# An antibody Fv against a bacterial DUF4258 domain-containing protein

The binder, an antibody Fv, covered a surface of a bacterial DUF4258 domain-containing protein made up mostly of β-strands, with part of a helix and the C-terminal loop alongside. All structures were computed, and every binding outcome is a prediction from a modeled interface, not a measurement.

Target sequence: MRELVRTGRYVMTIHALDAMEDDELTVFDVERCFLTGRIVERQRDRARREWKYLVEGWLTDGSRAAVIAKVTRTGRLVVLTVYLGETGG

Starting design: VH: QVQLVESGGGLVQPGGSLRLSCAASGFTFDDYDMSWVRQAPGKGLEWVSAIDAYFDSTYYADSVKGRFTISRDNSKNTLYLQMNSLRAEDTAVYYCARVQRRRMTQIEIDVWGQGTLVTVSS VL: QSALTQPASVSGSPGQSITISCTGTSSNIGGSGYVSWYQQHPGKAPKLMIYGNSNRPSGVSNRFSGSKSGNTASLTISGLQAGDEADYYCSSYISSTNKLVFGTGTKVEIK

Predicted structure:
């Protein structure tokens, strides 16, 4: 997973891009979350033969975030959405 | 147009079963958590159940746990609520709800259906 | 899974401001909990008015404002109009149990 991020071999869904825009996040924020993060949950989608991951990590400003991604049957990393964490409102 | 349309409500006897459906349109159903919220006649809103996007984890209010089952079919853009062992206190309008998760701890309902009435009576 | 506490009703005159309280605990509204507010006219589905304690969705009048302090959230409606007569519900998410909870509801009446 981190190797795919380092080499730029991933794509964002439209929903992920919208979530990033809503939270004023950049591609670099998502990449840092992957590179600093840990897999918190992993699930097999048997129907699609894909793996889904919840990754919690750190944004470029040092705040927490979560990224939901999948790895397709062909090994492609697809970012499904991003959530911010740890904010008091 | 984002739209949620519930169906399957009706009159049922105590101990009976009913399945509610919610047809979603105008958005990518797969990417959203979904929920059911009910409102007994003349009463307030009560959260019933939710199902996560992507991982399909399910959650239930204690009052319905073990009797109700939430599910989704992303290929049909449809949310379901299977209600078993129905009781008079389950009488309510049932709303389909689209859940917006903006933060890991921030959840709100940004789209509501019109509701479907379930009446549990002898 | 206790409901959040709201007054049963609040009334005001046209053009006045009113405030609706929503009281919970440190496990929901308190701490880092987020509050949303919903308006419901009779016979209609609820509508989201405030999310994230104080944010308005697109299309919601700036006469509606939300705030939070301690275990209590507040919805303020300024410049009261006849169309503001409705029931109002607060809600909070309890992340430790993955459950949503609603307030008891407040009827707003225009005198």

Numbering is sequential along each chain, not by an antibody scheme. Each candidate was compared with the baseline, the best design up to that point.

## The helix and strand face

Given heavy-chain D31→Y, predicted binding stayed about level. Tyrosine lay against target H15, as aspartate had. Heavy-chain M104 gained contact with target A65, but heavy-chain Y32 lost target H15 and heavy-chain R103 lost target T87. The starting design remained the baseline.

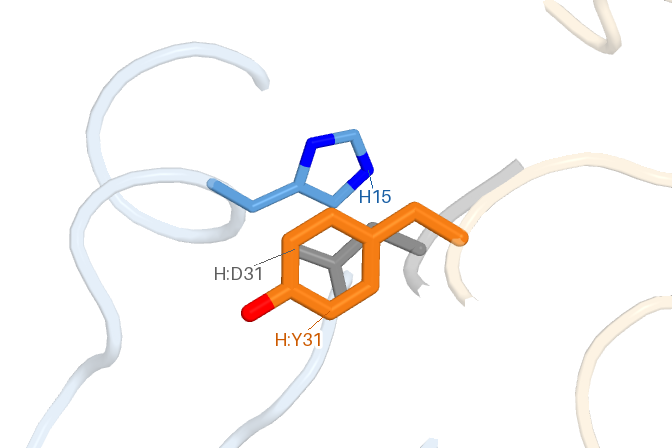
Heavy-chain D31→Y beside target H15, with the old side chain gray, the new one orange and target residues blue. Throughout, dashed lines are the polar contacts of just the one model drawn; the text goes by what most predictions agree on, which may be fewer bonds.

The next candidate combined heavy-chain D31→S, Y54→R, F55→Y and R102→N, and the predicted outcome was a large decline. In the baseline, heavy-chain F55 rested on target E41, Q43, K52, Y53, L54 and I68, with a backbone hydrogen bond to Q43, and Y54 bound beside it. Altering both aromatics may have disrupted this patch, but the candidate could not be placed reliably and no single change could be blamed.

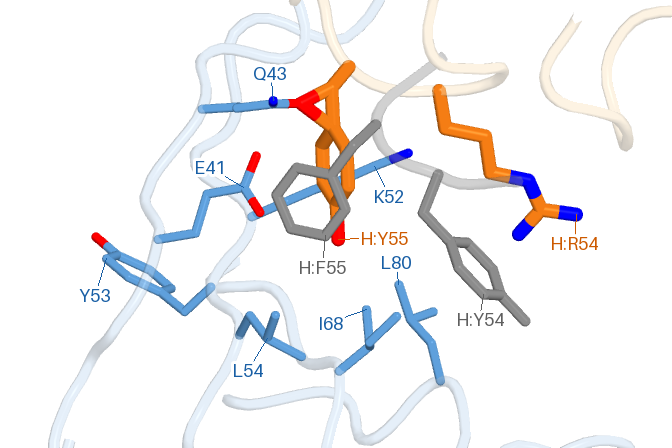
Heavy-chain F55→Y and Y54→R with target E41, Q43, K52, L54, I68 and L80.

Applied together, heavy-chain D30→S and R101→K and light-chain S32→T and Y34→F were predicted to be detrimental. Heavy-chain R101 had leaned on target Y83, and light-chain Y34 had hydrogen-bonded to target T87, which a phenylalanine side chain cannot do. The other two positions only grazed the target. The new pose was uncertain and the cause unresolved.

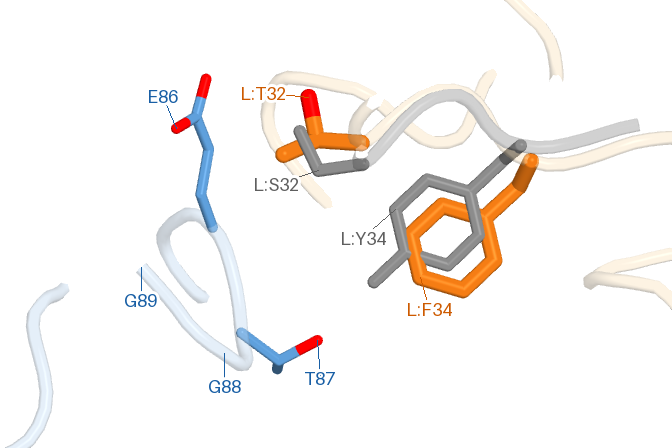
Light-chain Y34→F and S32→T near target E86, T87, G88 and G89.

Carrying heavy-chain Y54→N, the binder formed a weaker modeled interaction than the baseline. The CDR-H2 tyrosine had covered target I68, L80 and T81 and made a backbone hydrogen bond to target K52. Asparagine, which gave no dependable pose, was probably too small and polar for this largely nonpolar patch.

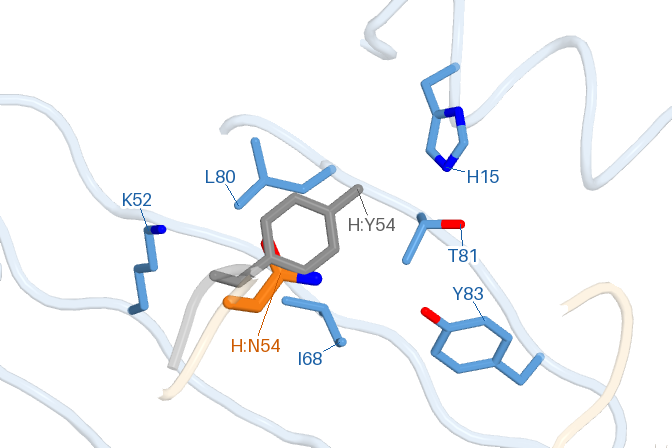
Heavy-chain Y54→N among target H15, K52, I68, L80, T81 and Y83.

With heavy-chain Y54→V, predicted binding dropped, and the pose was unresolved. Valine is nonpolar but short, so hydrophobicity alone apparently could not replace the ring's reach across target I68 and L80.

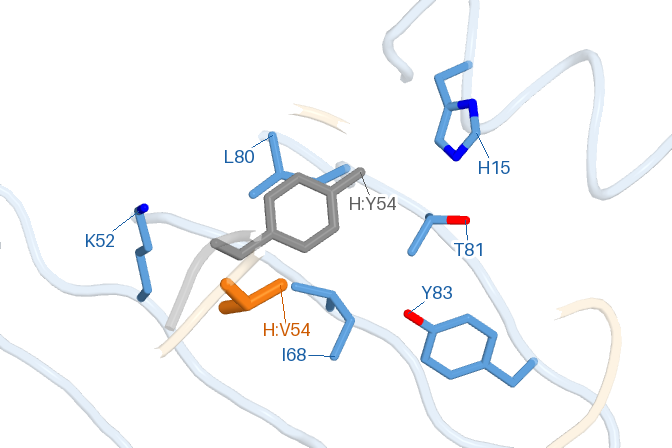
Heavy-chain Y54→V among target H15, K52, I68, L80, T81 and Y83.

Another candidate carried heavy-chain Y54→D, and the predicted outcome was a decline. Aspartate might in principle pair with target K52, but no reliable pose emerged. All three single replacements were smaller and lacked a ring, suggesting that the site needed tyrosine's broad surface.

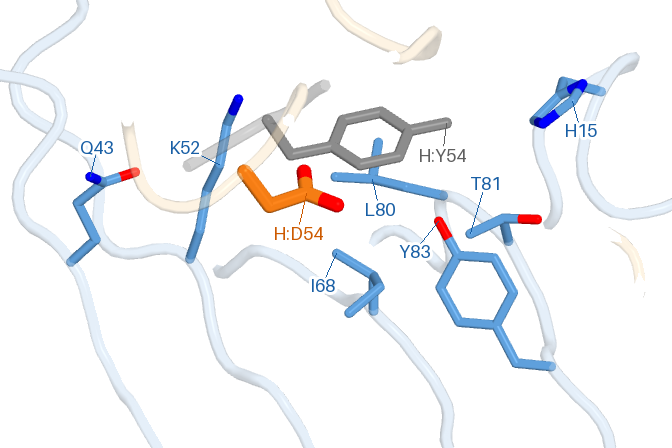
Heavy-chain Y54→D among target H15, Q43, K52, I68, L80, T81 and Y83.

## The C-terminal segment and nearby acidic residues

Heavy-chain D31→H and R103→Q with light-chain S32→H and Y34→T were predicted to weaken binding. Heavy-chain R103 had lain along target L84 and T87, and light-chain Y34 had bonded to T87. Shorter side chains may have loosened that hold, although the model was too uncertain to show it and no change was isolated.

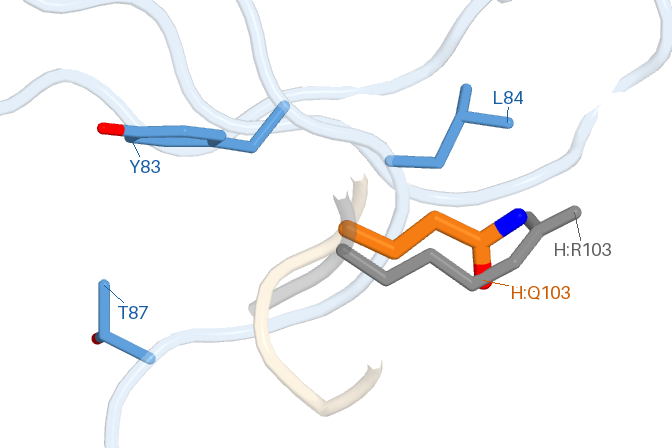
Heavy-chain R103→Q beside target Y83, L84 and T87.

Carrying heavy-chain R102→K, the binder roughly matched the baseline in predicted binding. The CDR-H3 arginine had only brushed target D22, D23, Y83 and L84. Lysine formed a salt bridge with target D22 and a backbone-to-backbone hydrogen bond with target L84, while heavy-chain R103 lost target T87. The new bonds brought no net gain, and arginine was retained.

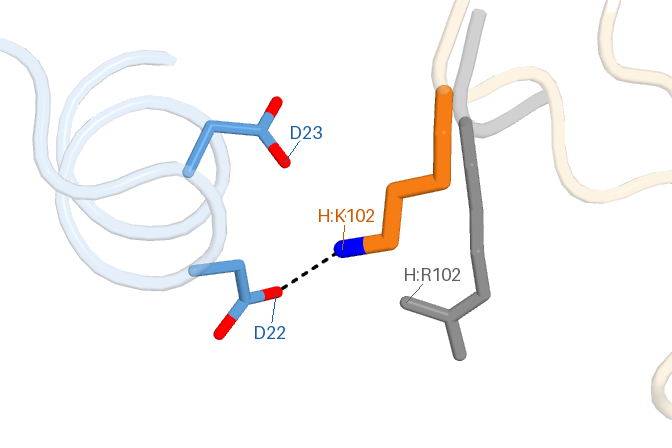
Heavy-chain R102→K near target D22 and D23.

Given heavy-chain R102→A, predicted binding fell, and the binder could not be positioned with confidence. Since lysine had been tolerated, a long, positive side chain near target D22 and D23 probably mattered more than arginine's light contacts suggested.

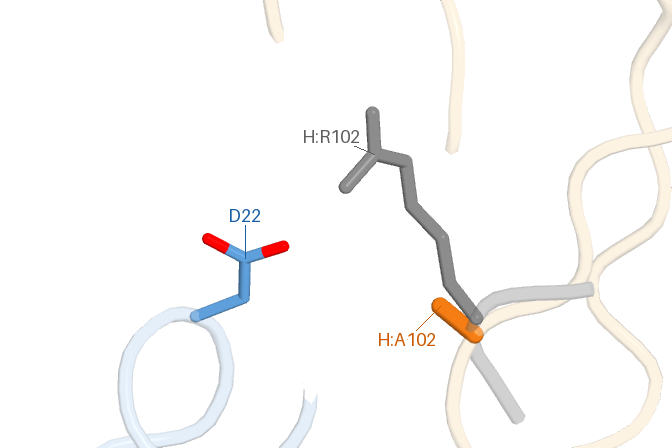
Heavy-chain R102→A near target D22, overlaid on the baseline pose.

The next change was heavy-chain T105→D, and the predicted outcome was an improvement. Threonine had made no lasting contact with the target, whereas aspartate settled against target E86. This brought two negative charges together, so the contacts did not readily explain the gain. The candidate became the baseline.

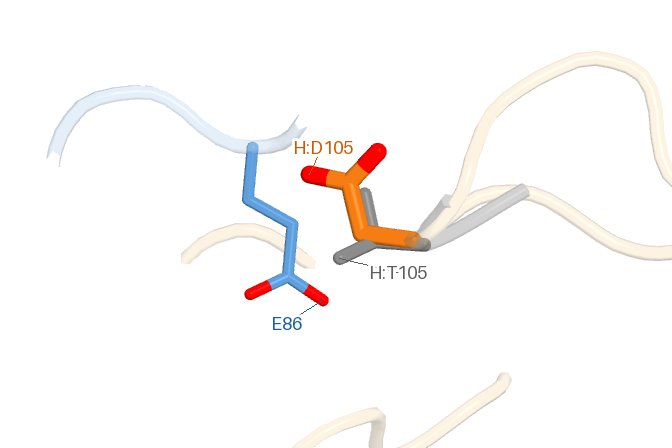
Heavy-chain T105→D beside target E86.

Applied to this baseline, heavy-chain R102→L was predicted to be strongly detrimental. Arginine had skimmed target D23, Y83 and L84, and leucine yielded no trustworthy pose. Nonpolar bulk did not rescue the position, consistent with a preference for positive charge there.

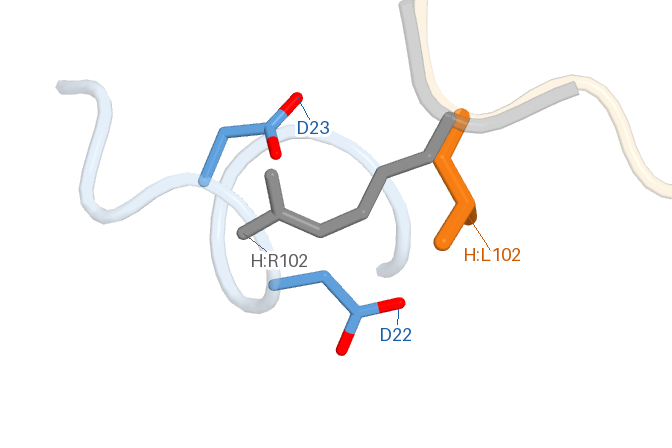
Heavy-chain R102→L near target D22 and D23.

## Across the strands and their margins

Carrying heavy-chain F55→M, R101→T and R102→E with light-chain S95→V, the binder formed a far weaker predicted interaction than the baseline. The changes removed the ring on the target's strands, shortened the residue on target Y83 and reversed the charge near target D23. Light-chain S95 had only grazed target E86. The pose was unreliable, and the contributions could not be separated.

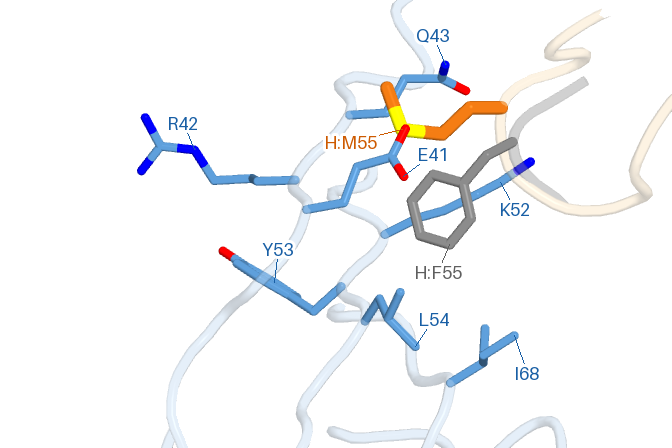
Heavy-chain F55→M overlaid on the baseline pose, with target E41, Q43, K52, Y53, L54 and I68.

Given heavy-chain S57→K with light-chain N28→D, S32→T and N55→S, predicted binding rose. Heavy-chain S57 had scarcely reached target E41, whereas the longer, positive lysine formed a salt bridge with it. Heavy-chain M104 gained target E86 and T87, while heavy-chain D105 stopped packing against E86. The light-chain positions made no stable target contact before or after. The salt bridge was a plausible source of the gain but was not tested alone, and all four changes entered the baseline.

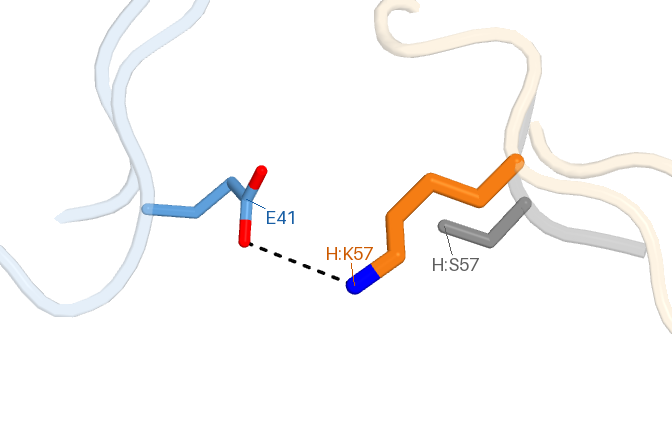
Heavy-chain S57→K beside target E41.

The following candidate carried heavy-chain R101→E, and the predicted outcome was a large decline. Arginine had rested on target Y83, where its flat, positive end would suit an aromatic ring. Glutamate is shorter and negative and probably could not keep that contact, though no dependable pose was available to confirm this.

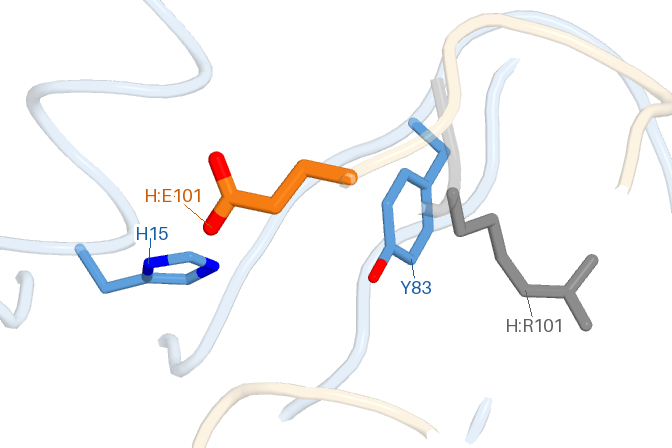
Heavy-chain R101→E overlaid on the baseline pose, with target H15 and Y83.

Applied to the current baseline, heavy-chain D31→Y was predicted to be beneficial. Tyrosine again took aspartate's place against target H15. This time heavy-chain Y54 gained a hydrogen bond to H15, and heavy-chain K57 added packing against target E41. The change was kept. It had been neutral in the starting design, so its value apparently depended on the intervening changes.

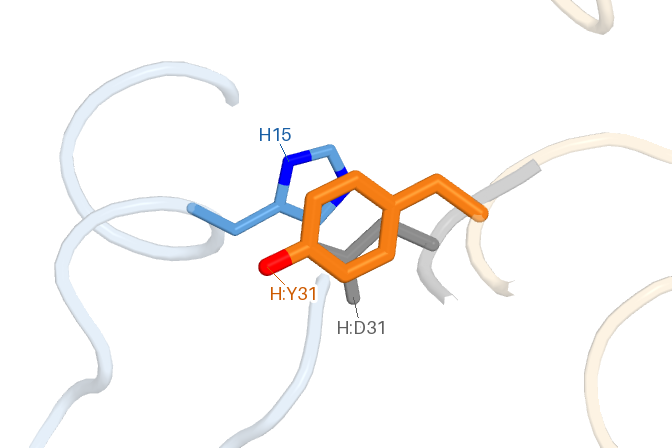
Heavy-chain D31→Y beside target H15.

## The resulting interface

The best design carried heavy-chain D31→Y, S57→K and T105→D and light-chain N28→D, S32→T and N55→S. Its modeled interface was confident, and its predicted binding was far better than that of the starting design.

Final design: VH: QVQLVESGGGLVQPGGSLRLSCAASGFTFDYYDMSWVRQAPGKGLEWVSAIDAYFDKTYYADSVKGRFTISRDNSKNTLYLQMNSLRAEDTAVYYCARVQRRRMDQIEIDVWGQGTLVTVSS VL: QSALTQPASVSGSPGQSITISCTGTSSDIGGTGYVSWYQQHPGKAPKLMIYGNSSRPSGVSNRFSGSKSGNTASLTISGLQAGDEADYYCSSYISSTNKLVFGTGTKVEIK

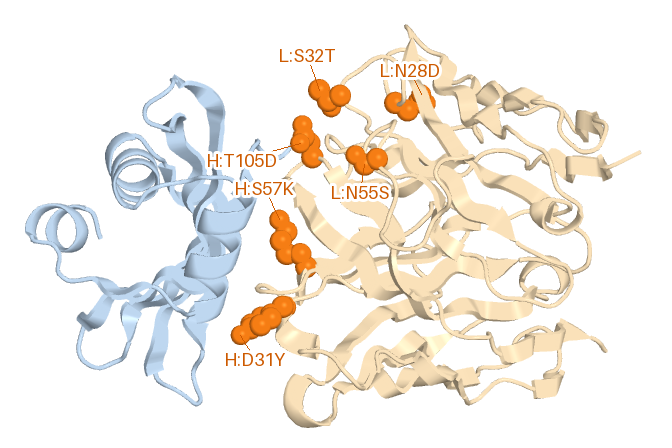
The final complex, with the target pale blue, the binder pale orange and side chains that differ from the start as orange spheres.

## What the predictions favor

On the strands, the predictions favored aromatic side chains: heavy-chain Y54 over target I68, L80 and T81, and heavy-chain F55, never varied alone, over target K52 through L54. At the margins, they favored heavy-chain K57 opposite target E41 and, in that setting, heavy-chain Y31 against target H15.

In CDR-H3, they favored R101 on target Y83 and arginine or lysine at heavy-chain 102, near target D22 and D23. Heavy-chain R103 contacted target L84, and M104, which was never changed, spread over target L54, A66 and the C-terminal segment. Heavy-chain D105 helped for reasons that remained unclear.

The predictions argued against small, non-aromatic residues at heavy-chain 54, glutamate at heavy-chain 101 and loss of positive charge at heavy-chain 102. Every candidate that altered several established contacts at once was also predicted to bind less well.